Q: The target is a universal stress protein from Neisseriaceae: MYKHLVVAVDGSMSSLNALQHAASLALQSNSELTLVNVANPTEYMTLAPEFLQHESYEEAAIANSNQVLQEAVAAAKAAGVTNVKTHLLIAVKGAKDMAQELVNYADQQGADLIVMGTHGRGGLMHLLMGSFAETVMRQSHLPLLVIRSQTDEFE

The starting design is an 88-residue minibinder: SDEEKEKKIDDLFLEKQKKIIKIGKELGAEGVLIKREGESNAIVNIILKGNTPNQKATKSMIISIFDDEMKLKEKAEKVIDELLEELN

Here is the predicted structure of the unmutated complex.
Amino acid sequence: MYKHLVVAVDGSMSSLNALQHAASLALQSNSELTLVNVANPTEYMTLAPEFLQHESYEEAAIANSNQVLQEAVAAAKAAGVTNVKTHLLIAVKGAKDMAQELVNYADQQGADLIVMGTHGRGGLMHLLMGSFAETVMRQSHLPLLVIRSQTDEFE
Amino acid sequence: SDEEKEKKIDDLFLEKQKKIIKIGKELGAEGVLIKREGESNAIVNIILKGNTPNQKATKSMIISIFDDEMKLKEKAEKVIDELLEELN
Repeated sequence: MYKHLVVAVDGSMSSLNALQHAASLALQSNSELTLVNVANPTEYMTLAPEFLQHESYEEAAIANSNQVLQEAVAAAKAAGVTNVKTHLLIAVKGAKDMAQELVNYADQQGADLIVMGTHGRGGLMHLLMGSFAETVMRQSHLPLLVIRSQTDEFE
Repeated sequence: SDEEKEKKIDDLFLEKQKKIIKIGKELGAEGVLIKREGESNAIVNIILKGNTPNQKATKSMIISIFDDEMKLKEKAEKVIDELLEELN
């Protein structure tokens, strides 16, 4: 059915669960699977005063993004997907900007499905998928597959 | 203005999408696939996980920005009942 799936990953269990569902769909249809992390360097500016230099925040965000993507690739390959790609996006204006960059990228690449979880990790180092997911839902012209968060089970 | 009308329609879609995701979760759905269809509707697939890790079932329904919460729940319950029969 779908030929090119874009999965938003952020290292959370919610995004990992979403990735597992996307991998299952890709195997059924021999689809291209692209794993995307959207890094926001400004999220690191609230950690400590010693990170006042912009390039240092960007390096931290990129390093984290590469780790998230590496782990996501490993998970996709463990599920049996051989046609997997990664992409890093940088967005500096908060969750709405990050979601817009994802939607724009998916459109530009000819994706026909966006896959995401309902929630990301909490805290300063990760997106709050609630705001991000809400903005993707508002902005996307593509079908959206939203997968429940396992953390919702613990109330 | 046309821009104000479009924003109001987008807000209504967002409201209904959030509600159907919440309803689906409350009824035990593993996930929800949503695609806007036309100016006031969306096609919604509810995904249930079966008794084995690889067993899944999905079925579609149409929702409208004009559906109230009771109508959305009624539609979701019908789909989930049908999916449970398929998984048995």

Where do they meet?

A: The binder's first strand pairs with a target strand, with backbone hydrogen bonds from E30, V32 and I34 to target R148, V146 and L144. Its first helix covers target M137 and makes salt bridges from D11, K18 and K25 to target R138, E134 and D152. These structures and all binding effects are predictions, not measurements, and may be mistaken.

Q: Call the best design so far the template. What happens to binding when it carries D11→Y + K35→F?

A: Binding probably deteriorates sharply. Binder D11 pairs with target R138, and K35 rests on target P143. The mutant has no reliable pose. Losing the salt bridge may contribute, but the two mutations' effects cannot be separated.

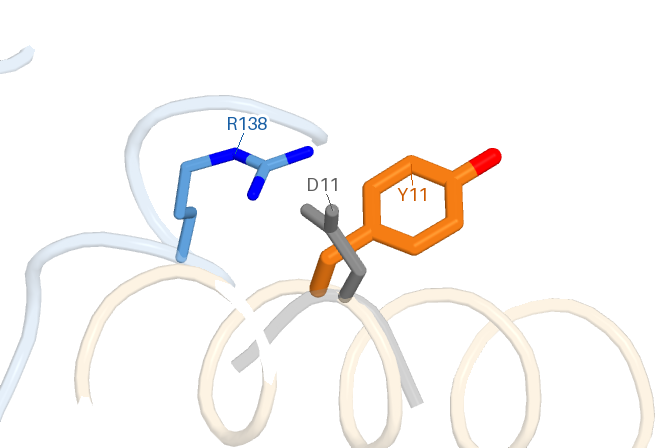
D11→Y overlaid on the template's pose near R138, with the old side chain gray, the new orange and target residues blue. Each close-up shows one of several predicted models, with close polar atoms joined by dashes; only those that persist from model to model count as bonds in the text.

Q: Is complex formation favoured or disfavoured by K16→I + L33→M?

A: Strongly disfavoured, by prediction. Binder K16, on the helix, has no steady partner, while L33, on the strand, lies against target Y2, P143, L144 and L145. Flexible methionine might fit less snugly, but the mutant cannot be placed confidently enough to tell.

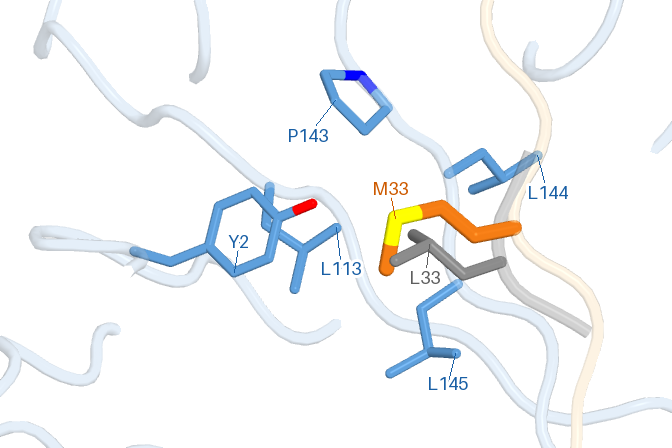
L33→M among target Y2, P143 and L145.

Q: Predict the outcome of Q17→M + E39→K.

A: Complex formation is predicted to be strongly favoured, and this becomes the template. On the binder's helix, Q17 only grazes target M137, whereas methionine packs against it, a plausible hydrophobic gain. Binder A29 also gains a backbone hydrogen bond to target R148. Loop position 39 has no steady contact either way, though its charge reversal could share the credit.

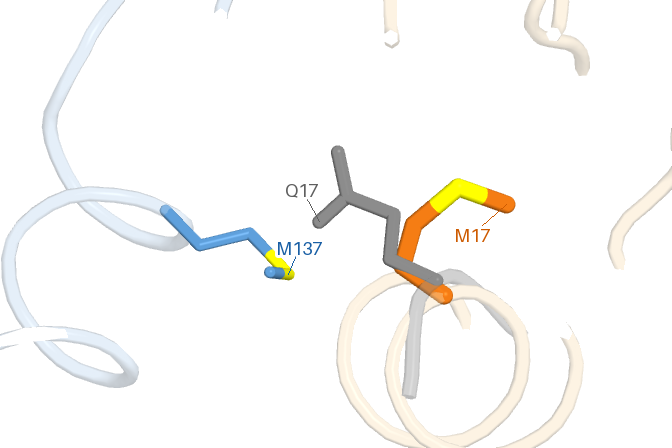
Q17→M beside target M137.

Q: Is G31→R + L33→F an upgrade?

A: No, a large predicted downgrade. Binder G31 skims target V146 and I147, and L33 sits on target L145. No dependable complex emerges for the mutant, perhaps because bulky side chains crowd the paired strands.

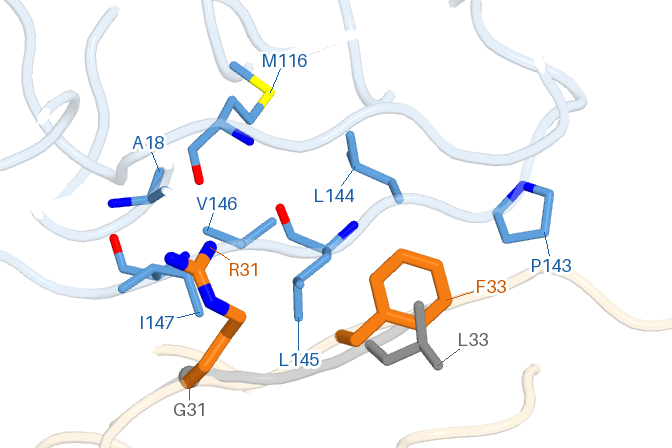
G31→R + L33→F overlaid on the template's pose near target L145, V146 and I147.

Q: Is V32→I + I34→Q neutral as far as binding goes?

A: No, it's expected to be very detrimental. Both binder positions hydrogen-bond to the target strand through their backbones, and I34 also touches target M137. The mutant's placement is uncertain, but polar glutamine may suit that oily surface poorly.

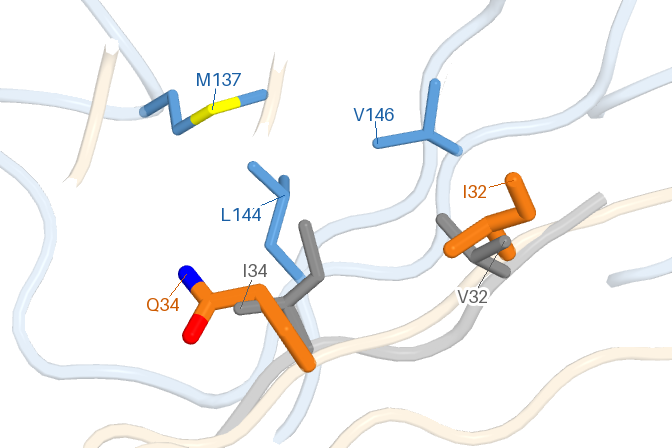
V32→I + I34→Q overlaid on the template's pose near target M137, L144 and V146.

Q: Would swapping the template for the E30→K mutant improve our hit?

A: No, a major predicted setback. This strand position keeps its backbone bond to target R148 but loses its hydrogen bond to target H21. Lysine also puts positive charge near R148, as binder K25 now does, so repulsion is a likely cause.

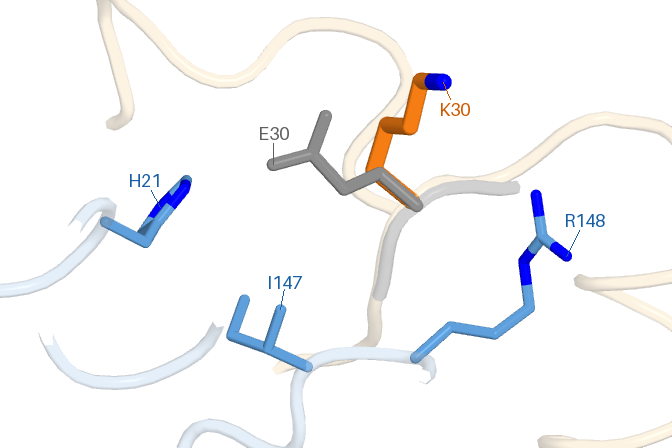
E30→K near target H21 and R148.

Q: What happens to binding with L14→V?

A: It probably improves greatly, and the mutant becomes the template. Binder L14 touches target M137, while valine meets E134, M137 and R138. Binder K18 also reaches target M129. The smaller side chain may let the helix settle more closely.

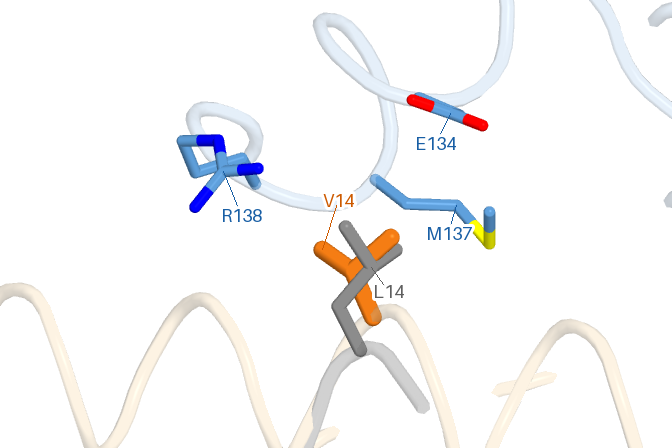
L14→V against target E134, M137 and R138.

Q: Does G31→S favour or disfavour the complex?

A: It disfavours it in the model. Serine presses on target I147, which glycine only brushes, while binder A29 loses its bond to target R148 and binder I21 leaves target M129. Even a small side chain here seems to shift the binder.

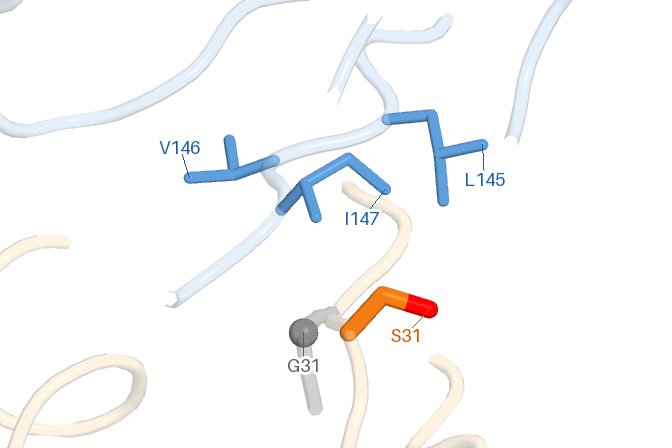
G31→S beside target V146 and I147.

Q: What is the prediction for L33→F alone?

A: Complex formation is predicted to be disfavoured. The ring touches target Y2, L113 and P143 but gives up leucine's contact with L145. Reaching more neighbours apparently doesn't make up for leaving that one.

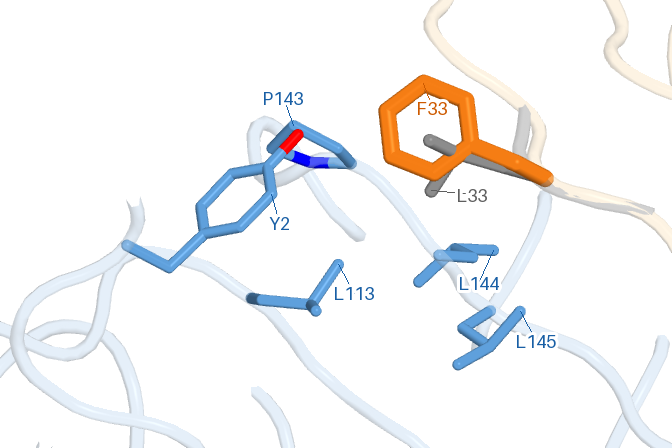
L33→F among target Y2, L113, P143 and L145.

Q: Is K18→H + G31→V an upgrade?

A: No, a steep computed downgrade, with no convincing bound arrangement. Binder K18 touches target M129 and salt-bridges to E134, which a shorter, mostly neutral histidine would struggle to do. Valine may also crowd the strand, as the serine result suggests.

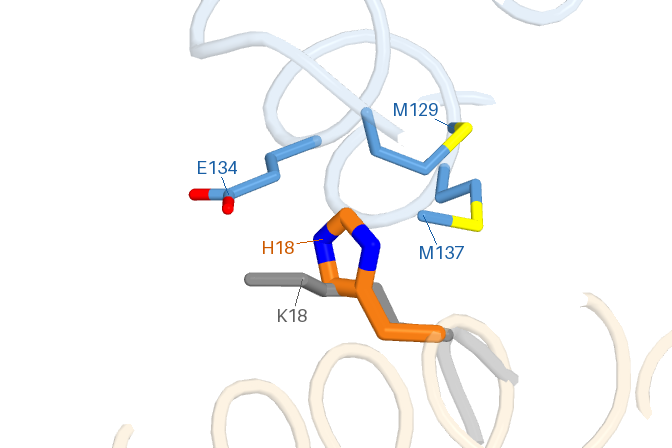
K18→H overlaid on the template's pose near target M129, E134 and M137.

Q: Is K18→M + E30→D a neutral change?

A: Yes, predicted to be neutral, so the template stays. Methionine gives up the salt bridge to target E134 but packs against G130, E134 and M137. Aspartate trades the hydrogen bond to target H21 for a salt bridge with R148. Some helix contacts disappear too, and gains and losses may cancel.

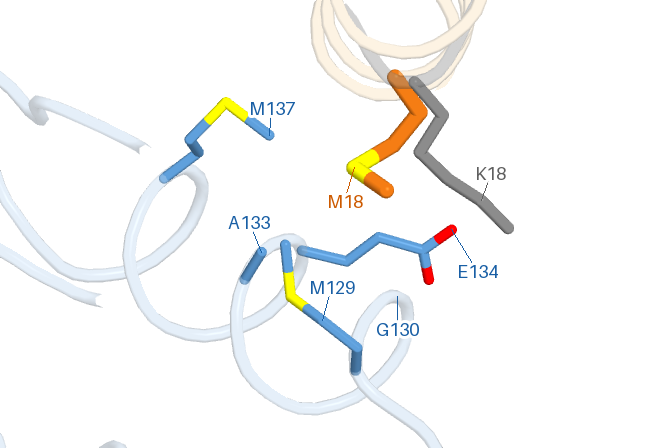
K18→M near target G130, E134 and M137.

Q: Would switching to K25→L improve our hit?

A: Yes, a predicted improvement, and it becomes the template. Binder K25 leans on target D152, whereas leucine lies against target R148 and hydrogen-bonds to it through the backbone. Removing a positive charge may ease that approach. Binder K18 gains a hydrogen bond to target M129's backbone, although some packing is lost, including binder M17 on target M137.

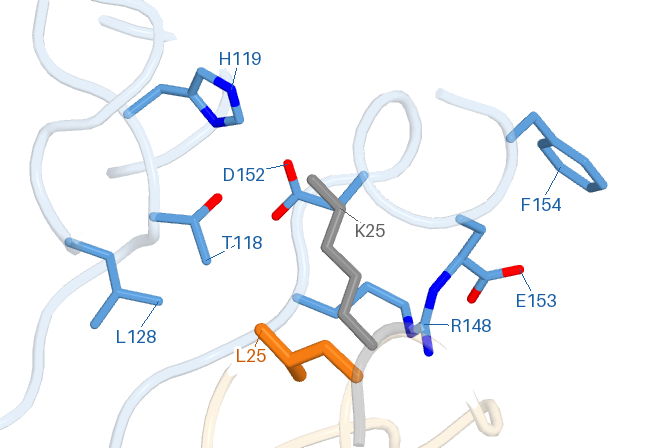
K25→L near target R148 and D152.

Q: What happens to binding with A29→Y?

A: It probably deteriorates. In the binder's loop, A29 bonds through its backbone to target R148, which tyrosine scarcely touches. Binder L25 loses its bond to R148 as well, so the ring may disturb the loop's fit.

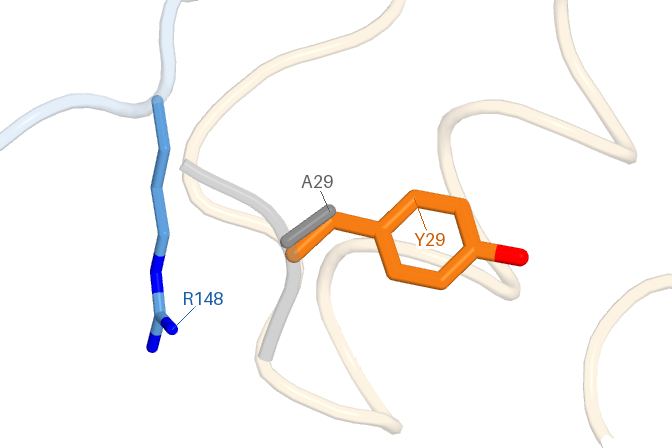
A29→Y beside target R148.

Q: Is complex formation favoured or disfavoured by A29→L + K35→A?

A: Neither, by prediction, and the template stays. Leucine preserves the backbone bond to target R148, and alanine still touches target P143, suggesting that lysine's length is dispensable there. Binder K18 shifts from target M129 toward L128.

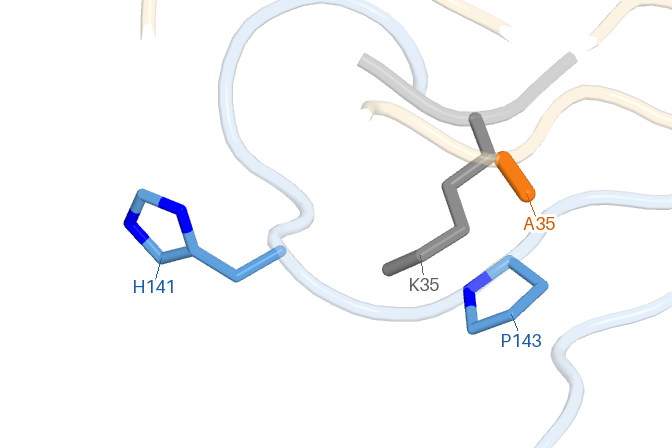
K35→A near target H141 and P143.

Q: Predict the outcome of L33→I.

A: It is predicted to leave complex formation unaffected, and isn't kept. Isoleucine retains target L145 while exchanging P143 for Y2, so another branched aliphatic residue seems to serve. Binder K56 loses its hydrogen bond to target H21 without evident cost.

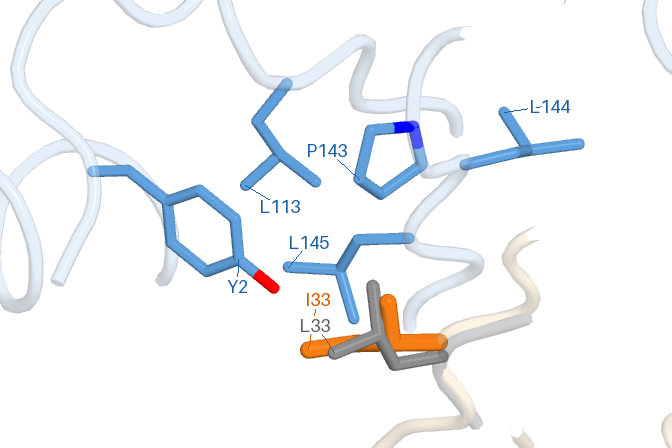
L33→I among target Y2, P143 and L145.

Q: Is S40→Y + N45→K an upgrade?

A: No, more of a sidegrade in the model, so the template stands. Binder positions 40, in a loop, and 45, on the second strand, make no lasting target contact before or after.

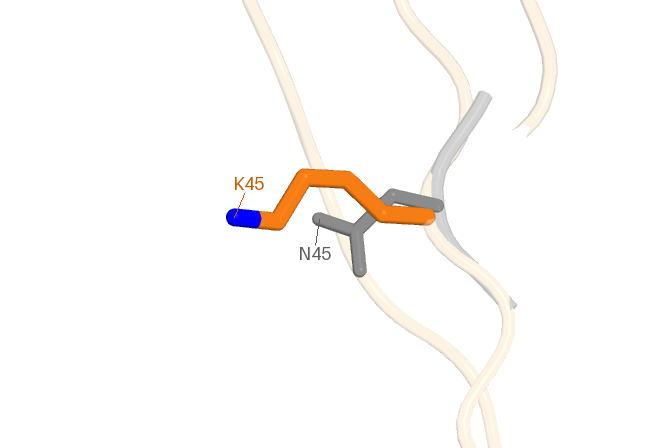
N45→K, with no target residue close enough to draw.

Q: Is D11→N neutral for binding?

A: Yes, it's expected to be neutral, and the template keeps D11. The salt bridge to target R138 becomes a hydrogen bond, suggesting that an uncharged polar partner is enough.

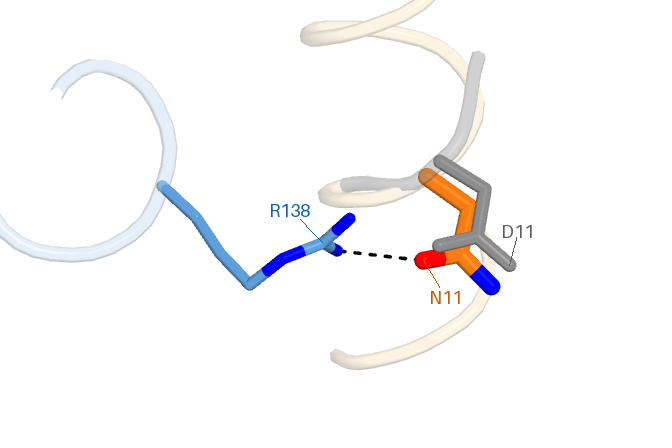
D11→N facing target R138.

Q: Would swapping the template for I21→T + L25→V improve our hit?

A: No, it's a lateral change by prediction. Threonine keeps isoleucine's contacts with target L128 and V146. Valine touches target R148 and F154, but binder positions 25 and 29 lose their backbone bonds to R148. Renewed packing of binder M17 on target M137 may help compensate.

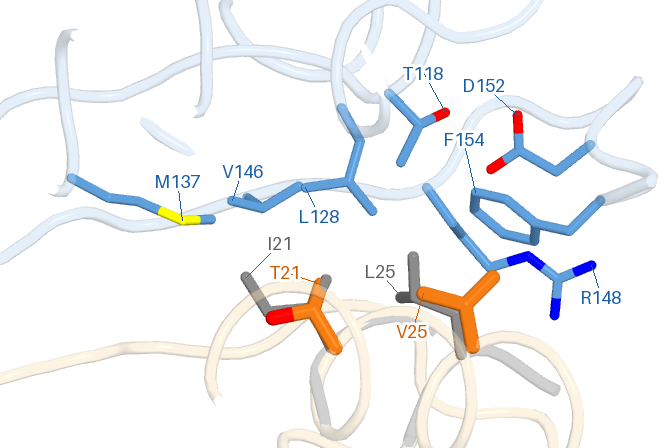
I21→T + L25→V near target L128, V146, R148 and F154.

Q: Which design comes out best overall?

A: The one carrying L14→V + Q17→M + K25→L + E39→K, predicted to bind far better than the start, with a confidently modelled interface: SDEEKEKKIDDLFVEKMKKIIKIGLELGAEGVLIKREGKSNAIVNIILKGNTPNQKATKSMIISIFDDEMKLKEKAEKVIDELLEELN

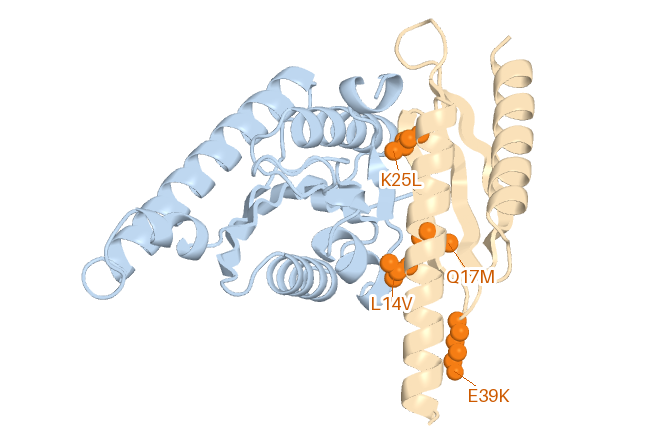
The final complex, with the target pale blue, the binder pale orange and side chains that differ from the start as orange spheres.

Q: What does this target want from a binder?

A: The predictions favour a strand whose positions 30, 32 and 34 pair with the backbone of target R148, V146 and L144. Along it, they prefer an acidic residue at 30, glycine at 31, and leucine or isoleucine at 33 against target L145.

On the binder's helix, they favour a hydrogen-bonding partner for target R138 at 11, compact valine at 14 against target M137, a long side chain at 18 reaching target E134, and an uncharged aliphatic residue at 25 beside target R148. Binder M17 and K39 are supported only as a pair.

They argue against positive charge at binder position 30, added bulk at 31, and aromatic rings at 29 or 33.